A tyrosine on a helix of the barley protein Barwin, our target, lies where the framework, CDR2 and CDR3 of a nanobody come together. All structures and binding effects here are computed with a model, not measured.

Barwin: QQANDVRATYHYYRPAQNNWDLGAPAVSAYCATWDASKPLSWRSKYGWTAFCGPAGPRGQAACGKCLRVTNPATGAQITARIVDQCANGGLDLDWDTVFTKIDTNGIGYQQGHLNVNYQFVDCRD

Starting nanobody: QVQLVESGGGLVQAGGSLRLSCAASGFTFSIYIMAWFRRAPGKEREFVAAIFDSVGKTYYADSVKGRFTISRDHAKNTVSLQMNSLRPEDTAVYYCAAQDLRLGRGEGVNGMDYWGQGTRVTVSA

Predicted starting complex, target first:
């Protein structure tokens, strides 16, 4: 499953500062119910994102899945793990671990979002 | 209560340099995005520069790239704007601004939560 020209906003999860704890009060990720007990190596393997479409599984079924996220304006690409829901119709990328890695020219910060392509990929857990 | 106090404004000749400083107080944590904006006579306030603490990344408006440098001193809890090669069109009231990362959501340059009262910079021909 994949989608192109998808709105990607950003969120400040601060995974490292919150010990990659999906259930930490400052994080409160939707997927924590099912994934908070996963080992650190799983929780920190990829940067984090919230997922709300437009293509792919919904709700719990999306939790823990991996996306290859591409910024087509620059070609920058990164794999992220779904840890949360969102309401923007696309992605809500963690600032530290995803958004900054693909917003290499700073346009995403200035606009408050990027337009990205994504593809569900094997997390290789 | 968060307070931002700018200093360092003044009168300078075109081609000169000036360093603005912003002292920040009232924070229980140092987890802020710090930025400078300016308002020229008769114009809307515009973005100048921002610095993100968590990744050390800086952003600049095109009109100041290569001439202005934003930096942050965590020990003194200050943010500075070094302004070189000043032009008459840089004449403005310069405002320090901050965004609290604990609020979780990123809104780009429009997401500032706190504002200083401003410091006046006049660049004479």
């Amino acid at each position: 499953q994949q989608a192109n020209d998808v709105r990607a906003t950003y969120h400040y999860y601060r995974p490292a500062q919150n010990n990659w704890d999906l259930g930490a009060p400052a994080v409160s990720a939707y997927c924590a119910t099912w994934d908070a007990s996963k080992p650190l190596s799983w929780r920190s393997k990829y940067g984090w994102t919230a997922f709300c479409g437009p293509a792919g599984p919904r709700g719990q079924a999306a939790c823990g899945k991996c996306l290859r996220v591409t910024n087509p304006a620059t070609g920058a690409q990164i794999t992220a793990r779904i840890v949360d829901q969102c309401a923007n119709g696309g992605l809500d990328l963690d600032w530290d671990t995803v958004f900054t890695k693909i917003d290499t020219n700073g346009i995403g910060y200035q606009q408050g979002h990027l337009n990205v392509n994504y593809q569900f990929v094997d997390c290789r857990d | 209560q968060v307070q931002l106090v700018e200093s360092g404004g003044g009168l300078v000749q075109a081609g000169g340099s000036l360093r603005l400083s912003c002292a920040a107080s009232g924070f229980t944590f140092s987890i802020y995005i710090m930025a400078w904006f300016r308002r020229a006579p008769g114009k809307e306030r515009e973005f100048v520069a921002a610095i993100f603490d968590s990744v050390g990344k800086t952003y600049y408006a095109d009109s100041v790239k290569g001439r202005f440098t934003i930096s942050r001193d965590h020990a003194k809890n200050t943010v500075s704007l070094q302004m070189n090669s000043l032009r008459p069109e840089d004449t403005a009231v310069y405002y320090c601004a901050a965004q609290d990362l604990r609020l979780g959501r990123g809104e780009g340059v429009n997401g500032m939560d706190y504002w200083g009262q401003g410091t006046r910079v006049t660049v004479s021909a």

Numbering is sequential along each chain, not by an antibody scheme. That tyrosine is Barwin's Y109, covered by binder F47, A50, F52, Y59 and V109. CDR2 also reaches target W95 and D96, CDR1 meets target Y12 and R14, and the CDR3 glycines form backbone hydrogen bonds with target Y10, H11 and Y12. Every swap is made on the template, the best binder so far.

I33→V vs. the template, in predicted binding: a tie. In CDR1, isoleucine rests against target Y12, while the shorter valine only grazes target Y12 and Y109. Binder Y32 picks up target Y12 and D96, which may compensate. The template stays.

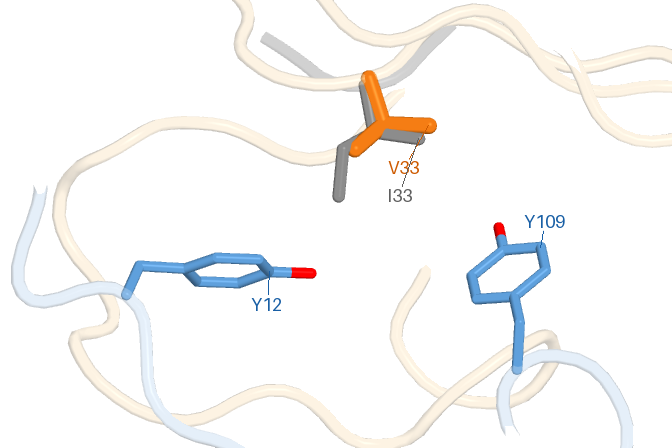
I33→V near Barwin's Y12 and Y109, with the old side chain gray, the new one orange and target residues blue. In every panel, a dashed line is a polar contact in that particular model; some don't hold up in repeat predictions, and the text doesn't count them.

Re: G56→D, E107→K and V109→P on this binder: predicted to bind more loosely. In the template, CDR2's G56 has no steady partner, while in CDR3, E107 skims the target and V109 lies against its Y109. Proline may disturb that packing, but the variant cannot be placed reliably, and no swap is isolated.

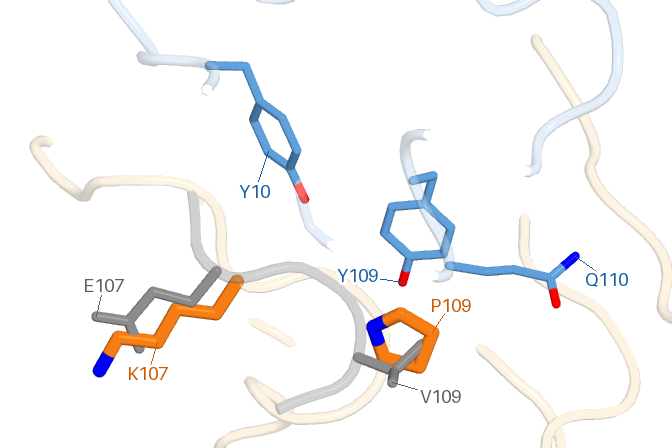
V109→P and E107→K, with target Y10, Y109 and Q110.

The I31→D variant probably binds more strongly, by the model's estimate. At this CDR1 position, isoleucine merely leans on target R14, whereas aspartate forms a salt bridge with it. Pairing opposite charges likely explains the gain, and binder Q99 also settles against target Y12. This variant becomes the template.

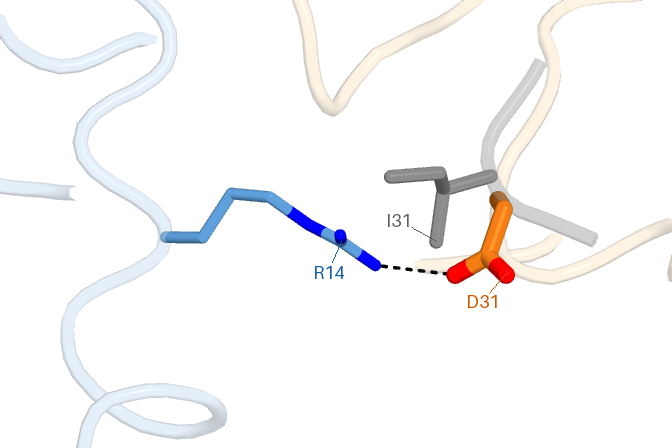
I31→D beside target R14.

R105→L vs. the template, in modelled binding: advantage to the template. Both side chains only brush target Y12 from CDR3, and the variant even adds contacts elsewhere, with target R14, N105 and Q110. The contacts do not explain the loss.

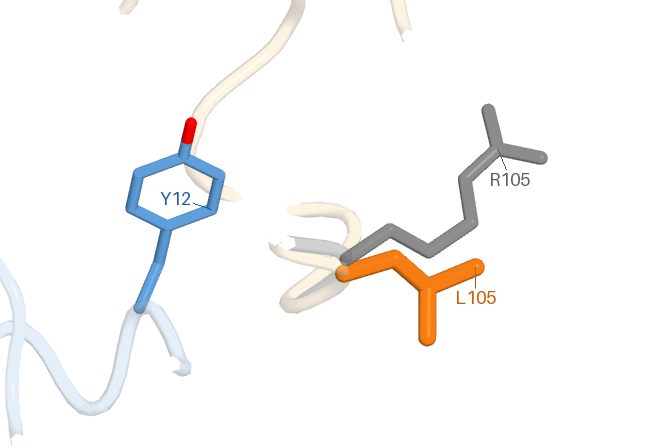
R105→L beside target Y12.

Re: F52→L, R102→P and G104→R: predicted to bind far more loosely. The template's F52 lays its ring against target W95 and Y109, while in CDR3, R102 lightly touches target R14 and G104 sits by target H11 and Y12. No dependable complex emerges. Adding proline and removing glycine could both reshape the loop, on top of losing the ring.

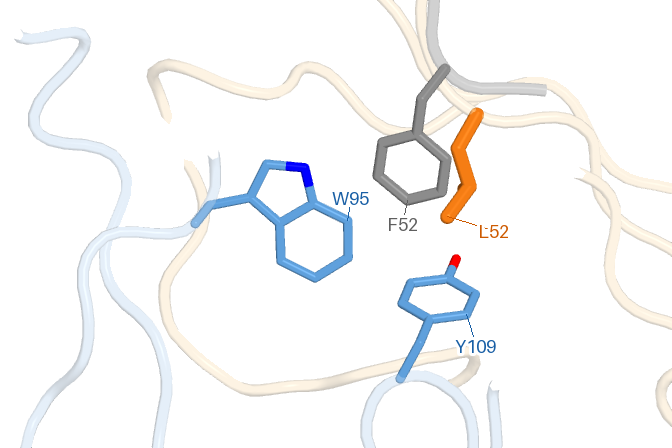
F52→L, with target W95 and Y109.

The variant with I33→W, G106→L and G108→I probably binds much less strongly, as modelled. Beforehand, binder I33 contacts target Y12, binder G106 lies near target Y10, and G108 bonds to that Y10 through its backbone. The new arrangement is uncertain. Each swap adds bulk close to these tyrosines, so crowding is plausible.

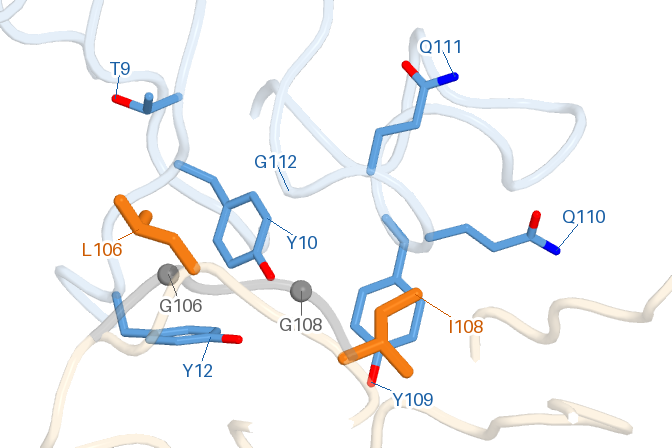
G106→L and G108→I among target residues including Y10, Y12, Y109 and Q110.

I33→Y, A50→M and K57→Y vs. the template: a large predicted advantage to the template. There, I33 meets target Y12, and in CDR2, A50 fits against target Y109 while K57 hydrogen-bonds to the backbone of target T100. The model finds no convincing placement for the variant, perhaps because the larger side chains lack room.

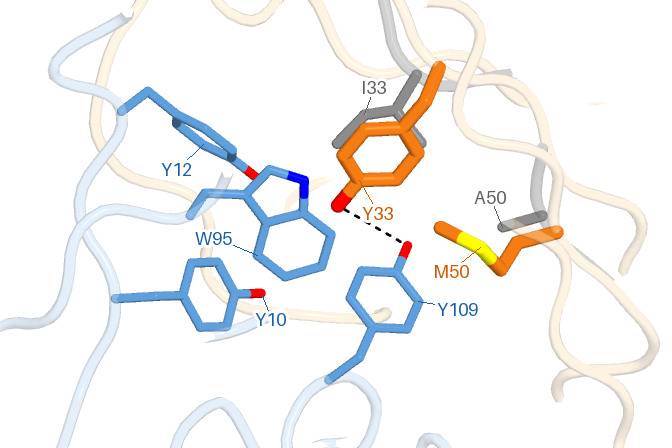
I33→Y and A50→M, with target Y10, Y12, W95 and Y109.

Re: D31→E, G104→Q and E107→M: expected to bind far more loosely. This step lengthens the acid paired with target R14, replaces the glycine near target H11 and Y12, and removes a charge near target Y10. Without a trustworthy structure, their effects cannot be separated.

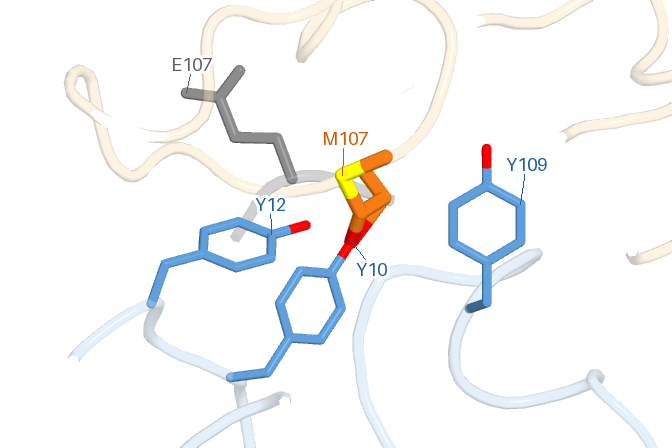
E107→M, with target Y10, Y12 and Y109.

The G106→V variant probably binds much less strongly, the model suggests. The binder's glycine hardly touches target Y10 and Y12. Valine presses on both, while binder Q99 loses its packing against that Y12. More contact need not mean a better fit: a branched side chain may restrict a backbone shape that glycine allows.

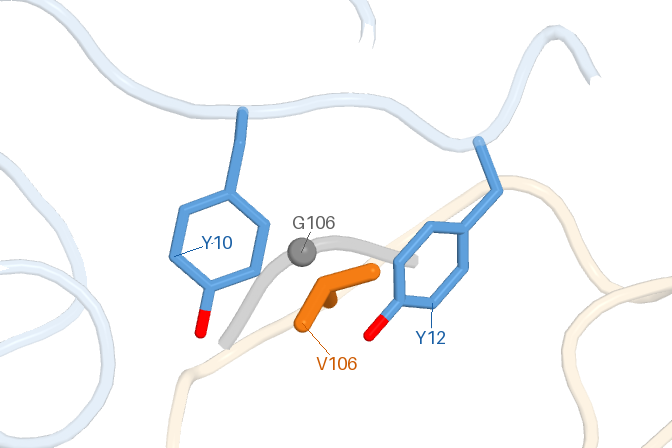
G106→V beside target Y10 and Y12.

S30→Q, F52→E and Q99→S vs. the template, in computed binding: advantage to the template, by a wide margin. Before the swaps, S30 grazes target R14, F52 covers target W95 and Y109, and Q99 hydrogen-bonds to target Y12. The variant's position is unresolved. Burying a carboxylate against aromatic rings could be costly, though the other swaps may contribute.

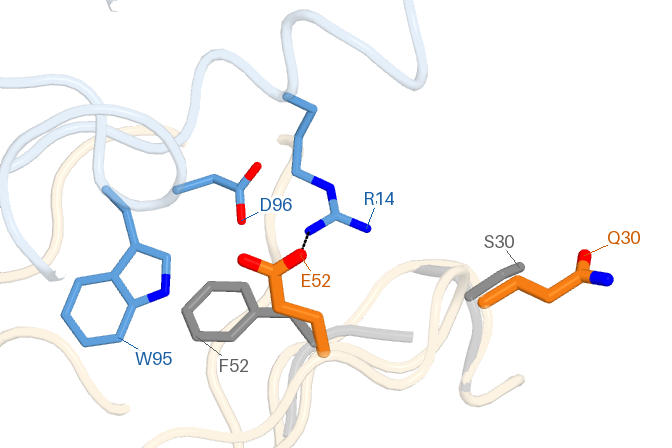
F52→E and S30→Q near target R14, W95 and D96, with the old binder laid onto the new pose.

Re: I33→G, L103→R and E107→R: predicted to bind far more tightly. Glycine gives up the contact with target Y12. In CDR3, R103 brushes that ring where leucine had no steady partner, and R107, like the glutamate, only skims target Y10 and G112. Elsewhere, binder G104 gains a backbone-to-backbone hydrogen bond with target Y12 and the backbone of binder Y60 bonds to target Q110, though Q99 loses its packing. Less bulk may let CDR3 seat better, or added positive charge may help, but neither is tested alone. All three swaps enter the template.

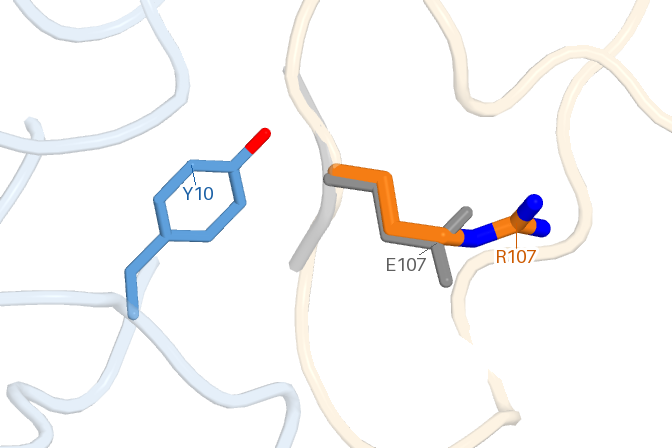
E107→R beside target Y10.

The variant with D31→E, K57→F and G108→M probably binds much less strongly, as computed. Glutamate loses the salt bridge to target R14. F57 keeps the contact with target T100 and adds its neighbour K101. M108 retains the backbone bond to target Y10 and lies against target Y109 and Q110, which binder V109 no longer covers. The broken ion pair or this displacement could outweigh the new packing.

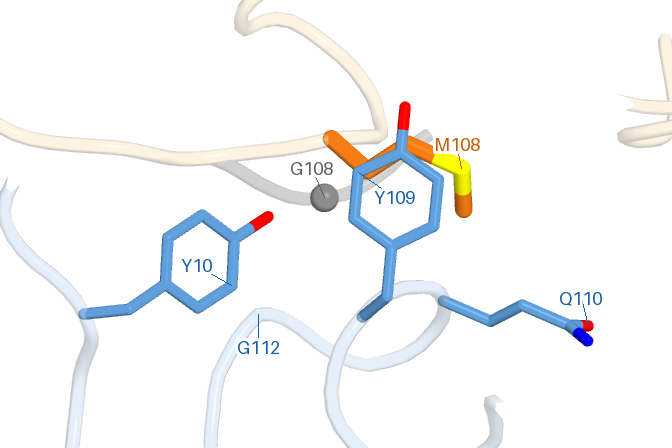
G108→M, with target Y10, Y109, Q110 and G112.

G106→W vs. the template: a large modelled advantage to the template. The binder's glycine now pairs backbone to backbone with target Y10, whereas the tryptophan variant has no reliable docking position. Together with the valine result, this suggests that the close approach to the strand needs glycine.

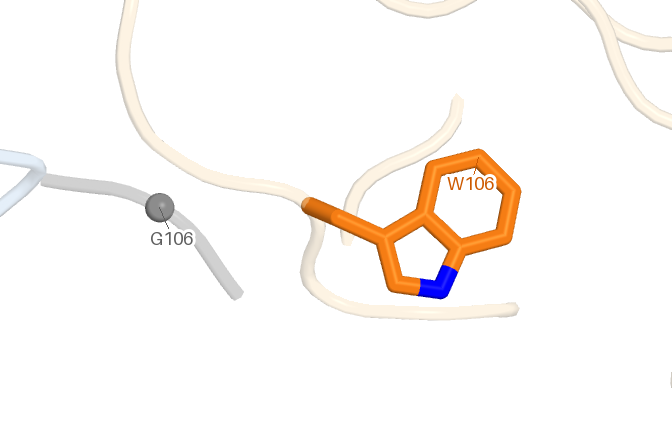
G106→W with the old binder laid onto the new pose and no target residue near enough to draw.

Re: Q99→F: predicted to bind far more loosely. At the start of CDR3, glutamine hydrogen-bonds to target Y12. Phenylalanine is bulkier and cannot make that bond, a likely cause, although the resulting complex is too uncertain to inspect.

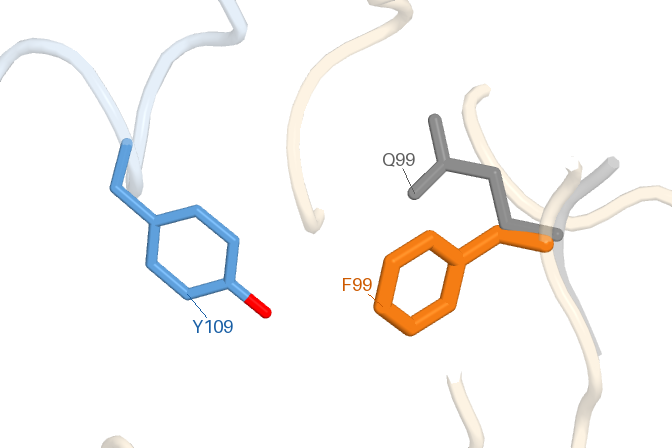
Q99→F near target Y109, with the old binder laid onto the new pose.

The F52→L variant probably binds less strongly, according to the model. Leucine still reaches target W95 and Y109, but may match their rings less well than phenylalanine does. Neighbouring S54 and V55 gain contacts, while binder S30 and Q99 lose their hydrogen bonds to target R14 and Y12, respectively. F52 stays.

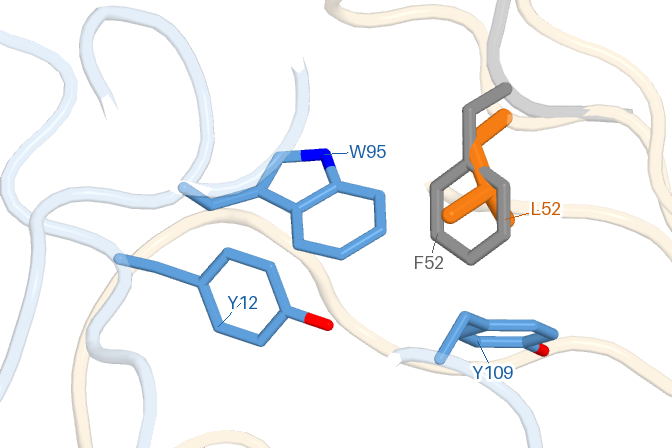
F52→L, with target Y12, W95 and Y109.

Q99→E vs. the template, in predicted binding: advantage to the variant. Glutamate keeps the hydrogen bond to target Y12 and also rests against that residue. It has nearly the shape of glutamine, and its carboxylate may be the better hydrogen-bond acceptor. E99 joins the template.

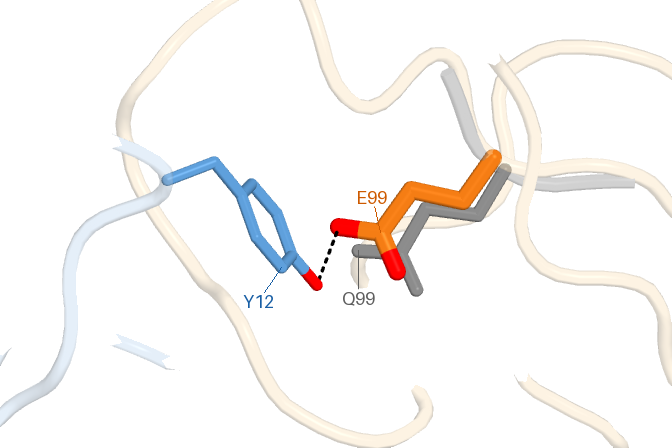
Q99→E beside target Y12.

Re: L101→V: expected to bind about like the template. Either side chain gives CDR3 a hydrophobic contact with target Y12. Binder R103 gains a contact with target A26, but G104 loses its bond to target H11 and R105 nears the like-charged target R7. These shifts may cancel, and L101 stays.

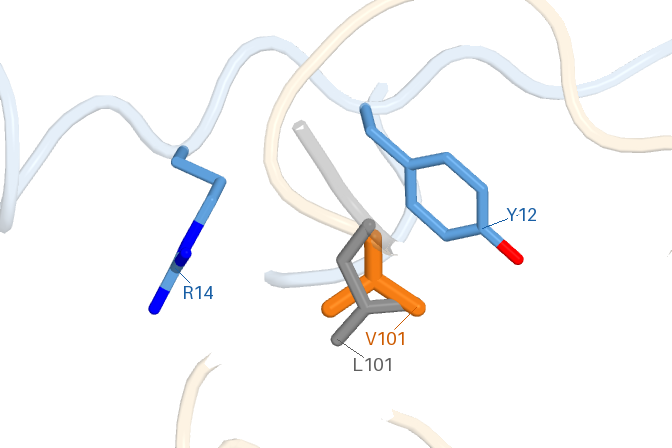
L101→V, with target Y12 and R14.

The best design carries I31→D, I33→G, Q99→E, L103→R and E107→R. It is predicted to bind far better than the start, and its interface is modelled with confidence.

Final nanobody: QVQLVESGGGLVQAGGSLRLSCAASGFTFSDYGMAWFRRAPGKEREFVAAIFDSVGKTYYADSVKGRFTISRDHAKNTVSLQMNSLRPEDTAVYYCAAEDLRRGRGRGVNGMDYWGQGTRVTVSA

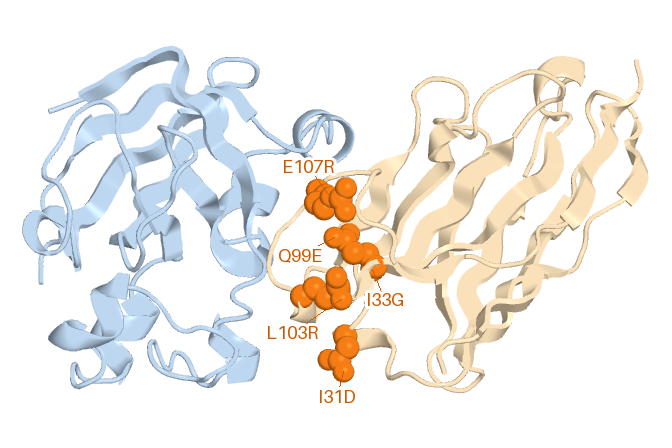
The whole final complex, with Barwin pale blue, the binder pale orange and side chains that differ from the start as orange spheres.

Against Barwin's helical W95 and Y109, the predictions favor an aromatic, hydrophobic cover. Phenylalanine outperforms leucine at binder position 52, with F47, A50, Y59 and V109 completing the patch. On the target's loop, they favor a short acid, binder D31, opposite R14, and a hydrogen-bond acceptor, binder E99, opposite Y12. Leucine or valine serves at 101.

Along target Y10 to Y12, they favor backbone hydrogen bonds from binder glycines 104, 106 and 108, with the clearest evidence at 106. Glycine at 33 and arginines at 103 and 107 are favored as a set, and arginine beats leucine at 105 for unclear reasons. They argue against valine or tryptophan at binder 106 and phenylalanine at 99. On the weaker evidence of combined swaps, they also discourage bulk at 33, 50, 104 and 108, a longer acid at 31, a charge at 52 and proline in CDR3.